# Design review: a minibinder against phytanoyl-CoA dioxygenase

The binder covered a broad surface of phytanoyl-CoA dioxygenase from leotiomyceta, made up of β-strands, nearby hydrophobic side chains and a rim rich in charged residues. The 86-residue starting design paired its C-terminal strand with the target's strands and laid its helices over the surrounding surface.

Target sequence: MALHLTEAEKTNFDEDGYLIIRDLLDAREASELQQWALEIHDAPVNDHSTLMPYEEIDAHGRHILCRTENFASSHAELDSLLRGEKLLGVLRGLSGEDMLLFKEKINYKLAGAGGYALSLHTLVKKIKHLAVKIAVDPMTSSNGGLEVVRGSHKMHVPIAADNCIDPAWTAEQKWLPVELAAGDALIFGSSLAHRSAANTS

Starting binder: MDQEEFRRRAYEAFREEGLDDDEIDRYTDPDADPRPRRRRRREVGRDPEGRRRYYERVRESAEENREAIRSGEAQPQRLFSVLVLL

The predicted pose of the binder on its target:
């Protein structure tokens, strides 16, 4: 099912700069991912741990655990997902090449905790990369979901001094919300303009 | 090649392109706030007491997340993210 791409999907990715794959994970796999994400969120971190926790400071000055990275070496089931043909086969279909895992992470965006983040539209000359986002929980406009600008991988996207996309440019664009059910995936290239909002749910 | 070694080599390649660690993190973390001071991992390595306080804060933050969810105060939106390179 989600192990191969249609020609239409490949064409859409080339034209739009992103691709949505519904049901990349079936209901059982999505439920397992929810449990594994909880295990990573709750895992103890110390000098012997390879886990890389990150925090943000909310509007009240509280430190909020917002992300954990580098869990593949300590979580066999997530490592199997990362190295499985379901994910890697899709990526190979889009890129035409074998791609290597650089980072894996789980973001935790709670209502009111993260605030806004405007993601950087980035272009790295010699190093191409793809980002894959698999929804652990449903992703919507109201809970801090992602928005994209269709075709922006082909545009010049100006970066402001704070390393975010220039606000004047963002105000001129049509931002498309990406809504995903648990187990759906969004795939996009490094140069696609995208952003996320605070979780206001 | 194991995953940890690949990551080290990837960081070296980015550095050879002239990127510092903050730039690498910015360009390889497209859904995080790119402004300075959102990352705590590198600061953790200063001294043993500072590291213990950081780890304790992380644990407390995880518990606070769980309490907010249990009370109905927060509904999580979690994303599993993978970045792959050519």
């Amino acid at each position: 099912m989600a192990l191969h791409l249609t020609e239409a999907e490949k064409t859409n990715f080339d034209e739009d700069g992103y691709l949505i794959i519904r049901d990349l994970l079936d209901a059982r796999e999505a439920s397992e991912l929810q449990q594994w994400a909880l295990e990573i969120h709750d895992a103890p971190v110390n000098d012997h741990s390879t886990l890389m926790p990150y925090e943000e400071i909310d509007a009240h000055g509280r430190h909020i655990l917002c992300r954990t990275e580098n869990f593949a070496s300590s979580h066999a089931e997530l490592d199997s997902l990362l190295r499985g043909e379901k994910l890697l086969g899709v990526l190979r279909g889009l890129s035409g090449e074998d791609m290597l895992l650089f980072k894996e992470k789980i973001n935790y965006k709670l209502a009111g905790a993260g605030g806004y983040a405007l993601s950087l539209h980035t272009l790295v000359k010699k190093i191409k990369h793809l980002a894959v986002k698999i929804a652990v929980d449903p992703m919507t406009s109201s809970n801090g979901g992602l928005e994209v600008v269709r075709g922006s991988h082909k545009m010049h996207v100006p970066i402001a001094a704070d390393n975010c996309i220039d606000p004047a440019w963002t105000a001129e664009q049509k931002w498309l919300p990406v809504e995903l059910a648990a187990g759906d995936a969004l795939i996009f290239g490094s140069s696609l303009a995208h952003r996320s909002a605070a979780n206001t749910s | 090649m194991d995953q940890e070694e690949f990551r080290r080599r990837a960081y070296e390649a980015f550095r050879e392109e002239g990127l510092d660690d903050d730039e690498i993190d910015r360009y390889t973390d497209p859904d995080a706030d790119p402004r300075p001071r959102r990352r705590r991992r590198r600061e953790v390595g200063r001294d043993p007491e500072g590291r213990r306080r950081y780890y304790e804060r992380v644990r407390e933050s995880a518990e606070e997340n769980r309490e907010a969810i249990r009370s109905g105060e927060a509904q999580p939106q979690r994303l599993f993210s993978v970045l792959v390179l050519l």

All structures and outcomes here were predicted by a model, and binding was never measured. Each mutant was made from the template, meaning the best design up to that point, and compared with it. Substitutions were always in the binder.

## 1. Positions 35 and 65

Arginine 35 to glutamate with asparagine 65 to leucine came out behind in the prediction. Arg35 had rested on target Asp162 and Cys164, while Asn65 had hydrogen-bonded to target His41 and the Leu65 backbone. Neither replacement held a steady contact, and the binder adopted a different pose. Either substitution could have been responsible.

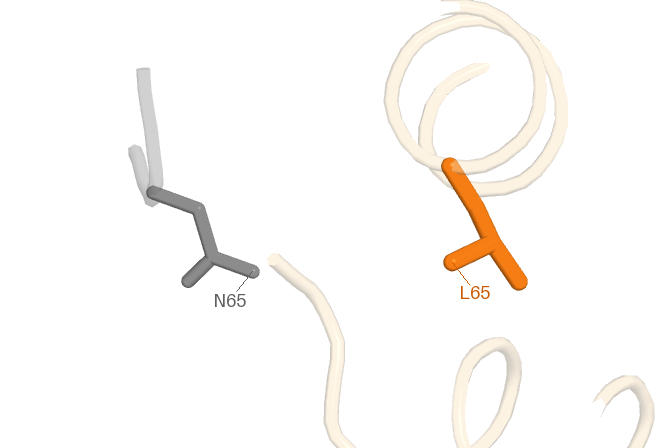
Asparagine 65 to leucine, with the old binder overlaid on the new pose, the old side chain gray and the new one orange; target residues, blue in other close-ups, are too distant to appear. The close-ups each come from a single predicted structure, whose polar contacts are dashed; the description keeps to bonds found in a majority of the models.

## 2. Positions 30 and 77

Proline 30 to alanine with glutamine 77 to tyrosine left the prediction about level. Tyr77 kept the backbone pairing with target Lys109 and reached further, to Gly144 and Gly145. Ala30 gave up proline's packing against target Phe188 and His194, so the effects may have cancelled.

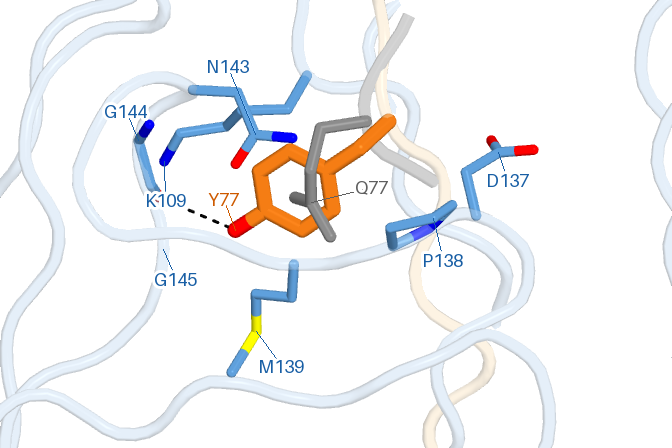
Glutamine 77 to tyrosine, with target Lys109, Met139, Asn143, Gly144 and Gly145.

## 3. Positions 75 and 78

Glutamine 75 to arginine with arginine 78 to isoleucine gave a predicted gain, and this mutant became the template. Position 75 exchanged a backbone hydrogen bond to target Asn199 for packing against Asn143. Position 78 lost its salt bridge to target Asp137 and settled against Leu33 and Val136, hydrophobic neighbours suited to isoleucine.

The pose shifted, and Ile78 paired with the backbone of target Ile134, formerly the partner of binder Phe80. This suggested that the strand had slid by two residues. Neither substitution was tested alone.

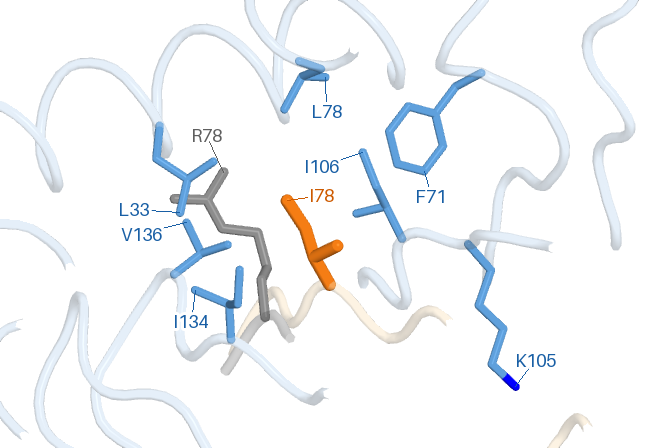
Arginine 78 to isoleucine, with the old binder overlaid on the new pose beside target Leu33, Ile106, Ile134 and Val136.

## 4. Position 74

With alanine 74 to isoleucine, the modelled interaction got stronger, and the substitution was carried forward. Alanine had only grazed the target, whereas isoleucine lay against its Tyr108 and Leu110. Binder Glu73 also gained backbone pairing with target Ala111, so the larger hydrophobic side chain probably helped seat the start of the strand.

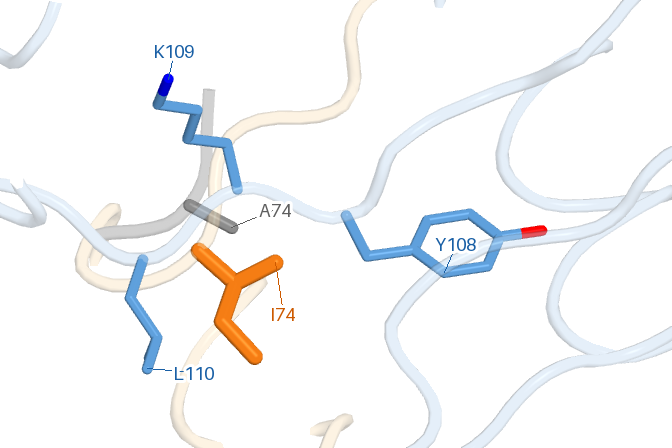
Alanine 74 to isoleucine, with target Tyr108, Lys109 and Leu110.

## 5. Position 74

Isoleucine 74 to phenylalanine made little difference to the prediction, and isoleucine stayed. The ring kept contact with target Tyr108 but left Leu110 for Leu38 and His41. Backbone pairing with target Lys109 and Ala111 disappeared, perhaps offsetting the new packing.

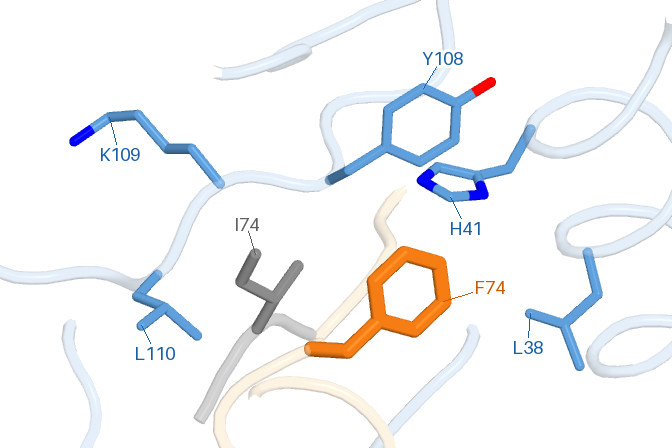
Isoleucine 74 to phenylalanine, with target Leu38, His41, Tyr108 and Leu110.

## 6. Positions 14 and 61

A predicted loss followed phenylalanine 14 to aspartate with serine 61 to valine. Phe14 had covered target Val124 and Ile127, a hydrophobic patch that aspartate scarcely reached. Val61 fitted against target His63, Ile64 and Leu65 but lacked serine's hydrogen bonds to Glu55 and the His63 backbone. Both changes plausibly carried a cost.

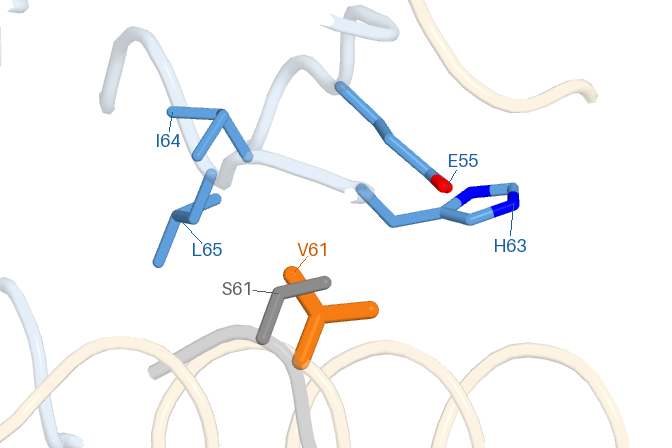
Serine 61 to valine, with target Glu55, His63, Ile64 and Leu65.

## 7. Positions 55 and 77

Tyrosine 55 to asparagine with glutamine 77 to leucine weakened the modelled interaction. Tyr55 had lain along target Val45 to Asp47, hydrogen-bonding to Asp47; the smaller asparagine instead met Pro44 and the Val45 backbone. Leu77 preserved strand pairing with target Asn107 but could not replace glutamine's hydrogen bond to Lys133. The two effects were not separated.

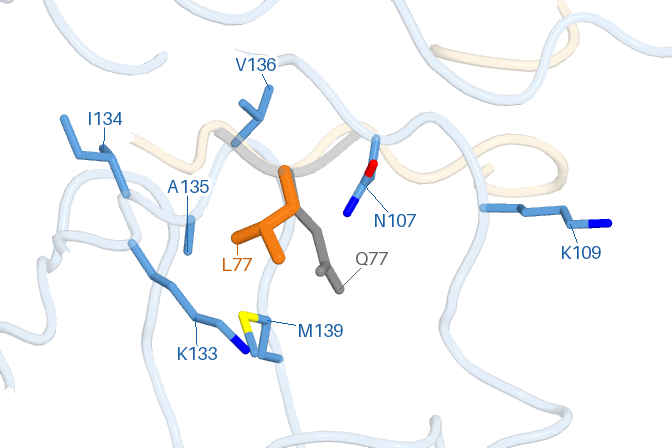
Glutamine 77 to leucine, with target Asn107, Lys109, Lys133 and Met139.

## 8. Position 75

Arginine 75 to histidine came out roughly even in the prediction. Both side chains touched target Asn143, and a new hydrogen bond to target Asp137 may have compensated for lost backbone pairing with Lys109.

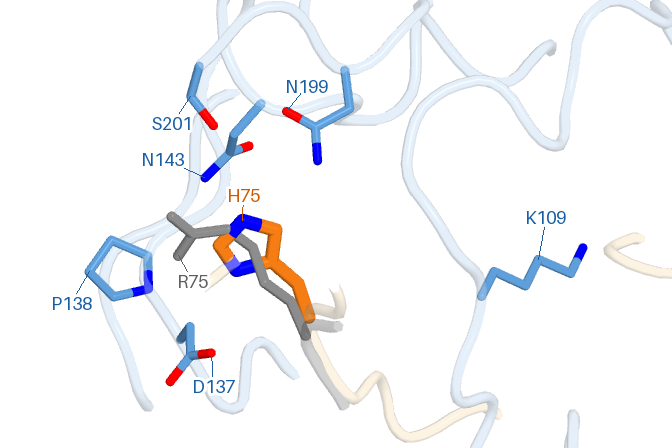
Arginine 75 to histidine, with target Lys109, Asp137 and Asn143.

## 9. Positions 42 and 64

Arginine 42 to valine with glutamate 64 to alanine brought no clear predicted change. Both original residues had been marginal to the interface, which probably explained the tolerance. Val42 picked up contact with target Glu55, while Ala64 had no lasting partner.

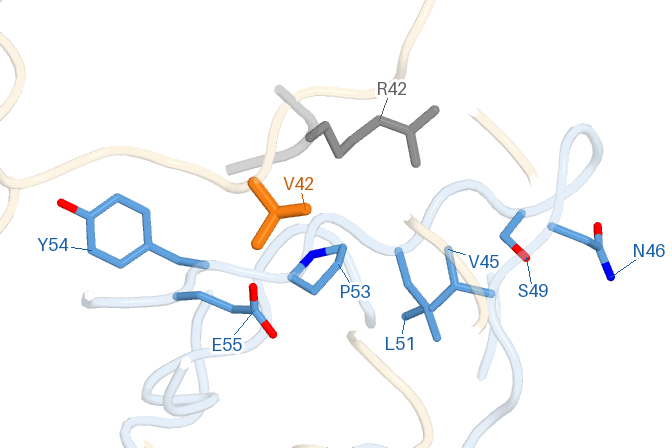
Arginine 42 to valine, with target Leu51, Pro53 and Glu55.

## 10. Position 57

Changing arginine 57 to asparagine produced a predicted loss. The shorter side chain still touched target His63 but lost the hydrogen bond to it, along with the salt bridge to Glu55. Asparagine may have lacked the reach for polar contacts here.

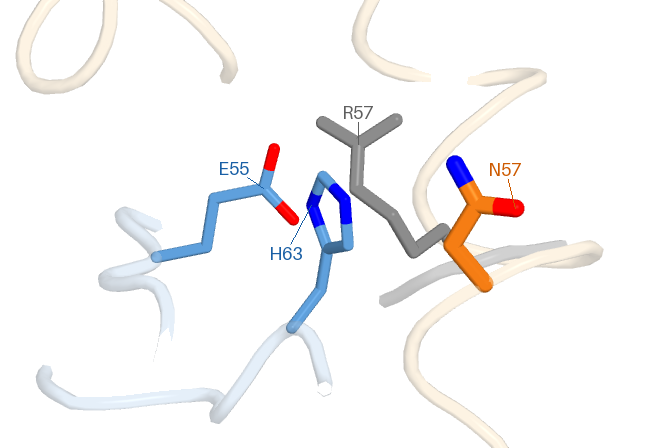
Arginine 57 to asparagine, with target Glu55 and His63.

## 11. Position 54

After tyrosine 54 to phenylalanine, the modelled interaction was about as strong as before. The hydrogen bond to the backbone of target Pro53 was gone, but the ring lay against Pro53 and Glu55. The hydroxyl therefore appeared dispensable.

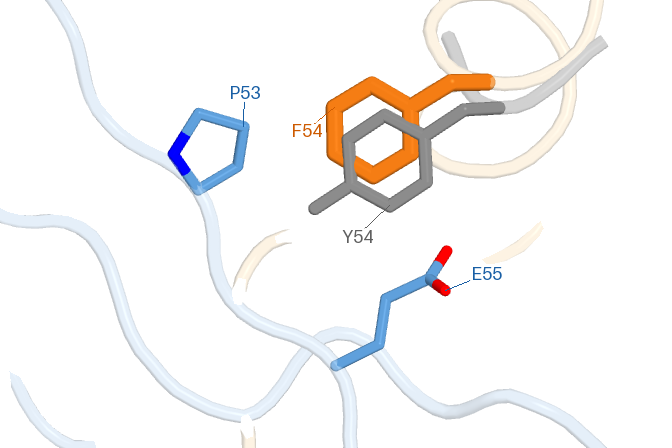
Tyrosine 54 to phenylalanine, with target Pro53 and Glu55.

## 12. Position 37

Arginine 37 to tyrosine was essentially neutral in the prediction. It removed a positive charge near target Arg67, which gained a salt bridge to binder Asp29. Tyrosine found no stable partner, however, and any relief of repulsion seemed too small to matter.

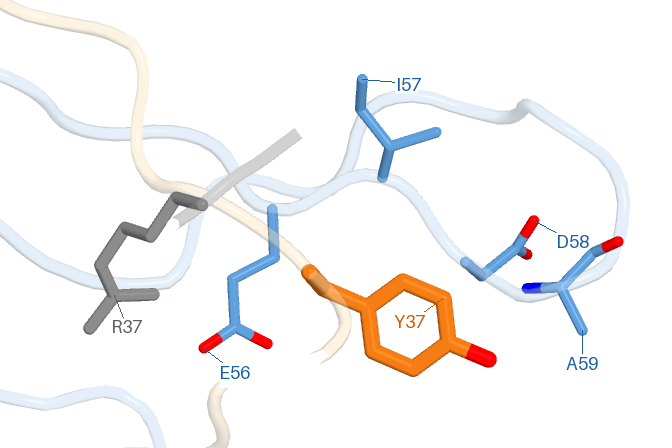
Arginine 37 to tyrosine, with the old binder overlaid on the new pose beside target Glu56, Ile57, Asp58 and Ala59.

## 13. Position 57

Arginine 57 to glutamate left the modelled interaction much the same. Glutamate put a like charge beside target Glu55, yet kept both packing and a hydrogen bond with His63. Read alongside the asparagine mutant, this suggested that bonding to target His63 mattered more than the salt bridge.

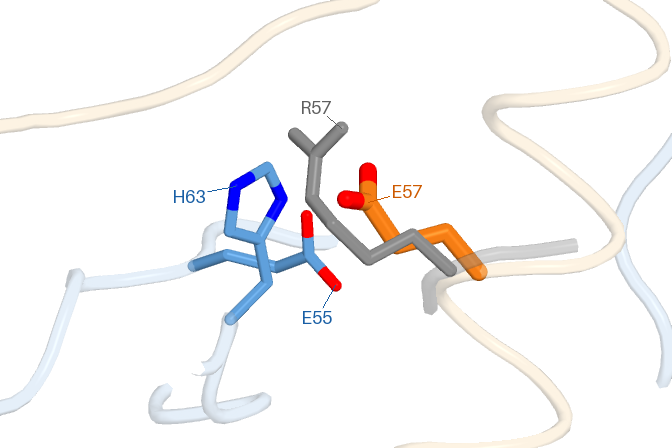
Arginine 57 to glutamate, with target Glu55 and His63.

## 14. Positions 27 and 69

The mutant combining tyrosine 27 to isoleucine and isoleucine 69 to asparagine fell behind in the prediction. Tyr27 had nestled among target Leu120, Val124, His129 and Ser190, a site that isoleucine only brushed. Asn69 lost the packing against target Leu38 and His41. Poorer coverage of either patch could have explained the result.

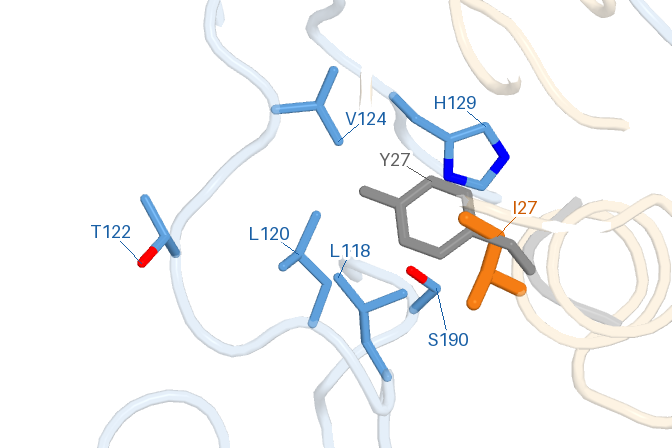
Tyrosine 27 to isoleucine, with target Leu120, Val124, His129 and Ser190.

## 15. Positions 32 and 40

The mutant combining alanine 32 to aspartate and arginine 40 to tyrosine came out ahead in the prediction and became the template. Neither original residue had engaged the target much. Asp32 formed salt bridges with target Arg67 and Lys105, despite the nearby Glu69, while Tyr40 lay across target Met52, Pro53 and Tyr54. Charge pairing, aromatic packing or both could have supplied the gain.

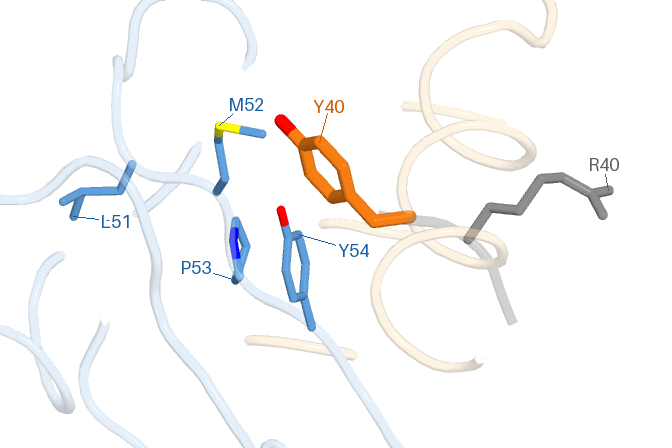
Arginine 40 to tyrosine, with target Leu51, Met52, Pro53 and Tyr54.

## 16. Position 78

With isoleucine 78 to threonine, the modelled interaction got weaker. Threonine hydrogen-bonded to the backbone of target Ile134 but lost the packing against Leu33, Ile106 and Val136. Although also β-branched, it was probably too small and polar for this site.

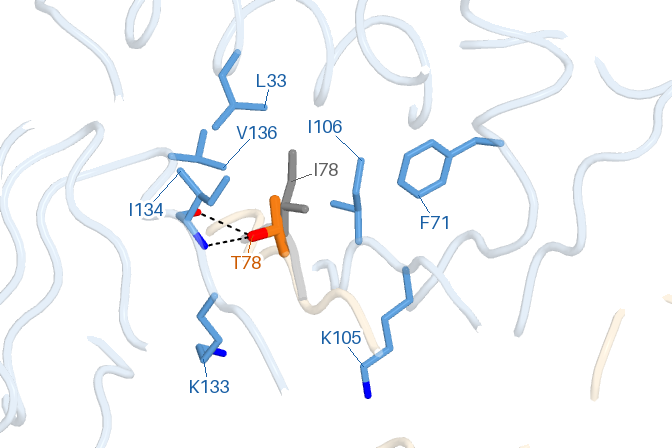
Isoleucine 78 to threonine, with target Leu33, Ile106, Ile134 and Val136.

## 17. Positions 6 and 51

Phenylalanine 6 to methionine with arginine 51 to tryptophan caused a large predicted loss. Met6 retained contact with target Leu100 and Phe102, whereas Trp51 lost the salt bridge to target Asp47 and hardly reached it. This pointed tentatively to position 51, though the contacts did not fully explain the size of the loss.

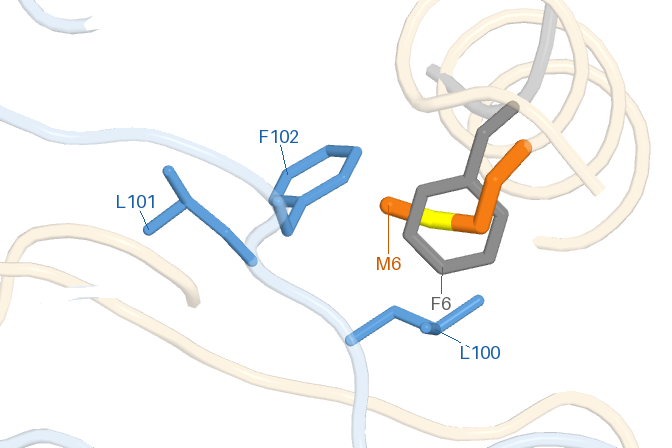
Phenylalanine 6 to methionine, with target Leu100, Leu101 and Phe102.

## 18. Positions 32 and 66

Aspartate 32 to glutamate with arginine 66 to phenylalanine came out behind in the prediction. Glu32 preserved the salt bridges to target Arg67 and Lys105. Phe66 lost arginine's salt bridge to target Asp42 and found no replacement contact, making it the likelier, though unproven, cause.

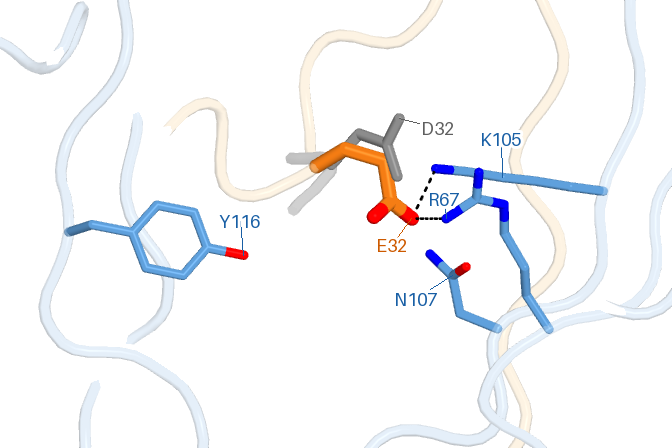
Aspartate 32 to glutamate, with target Arg67, Lys105, Asn107 and Tyr116.

## The final design

Mutant 15 was the best overall, far ahead of the starting design in the prediction and with a confidently modelled interface. It carried alanine 32 to aspartate, arginine 40 to tyrosine, alanine 74 to isoleucine, glutamine 75 to arginine and arginine 78 to isoleucine.

Final binder: MDQEEFRRRAYEAFREEGLDDDEIDRYTDPDDDPRPRRRYRREVGRDPEGRRRYYERVRESAEENREAIRSGEIRPQILFSVLVLL

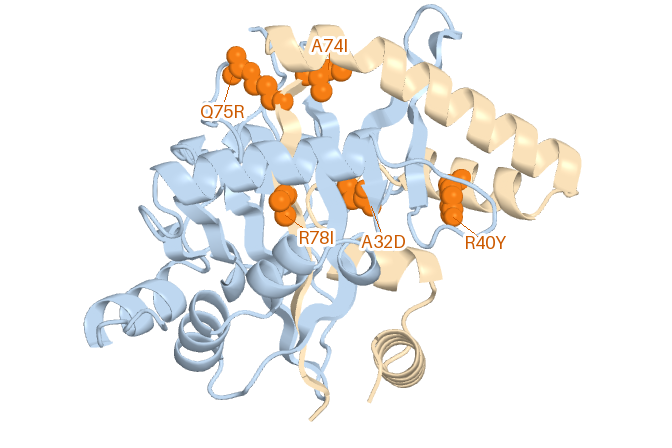
The final complex, with the target pale blue, the binder pale orange and side chains that differ from the start as orange spheres.

## What this target wants from a binder

The predictions favored a strand paired with the target's backbone and anchored by hydrophobic side chains. Isoleucine suited binder position 78, against target Leu33, Ile106 and Val136, while isoleucine or phenylalanine suited position 74, beside target Tyr108. Binder Phe80, Val82 and Leu83 continued the hydrophobic packing but were never varied.

Away from the strand, the evidence came mostly from paired substitutions and was less certain. It favored an acidic residue at binder position 32 facing target Arg67 and Lys105, and arginines at 51 and 66 facing target Asp47 and Asp42. Within the binder, the favored designs also had aromatic rings at 14, 27, 40 and 55, a hydrophobic residue at 69, and hydrogen-bonding side chains at 61 and 65. Position 57 accepted arginine or glutamate, both of which bonded to target His63.

The changes to avoid, by these predictions, were small or polar residues on the hydrophobic patches, a side chain at 57 too short to hydrogen-bond, and hydrophobic replacements for the arginines facing target Asp42 and Asp47.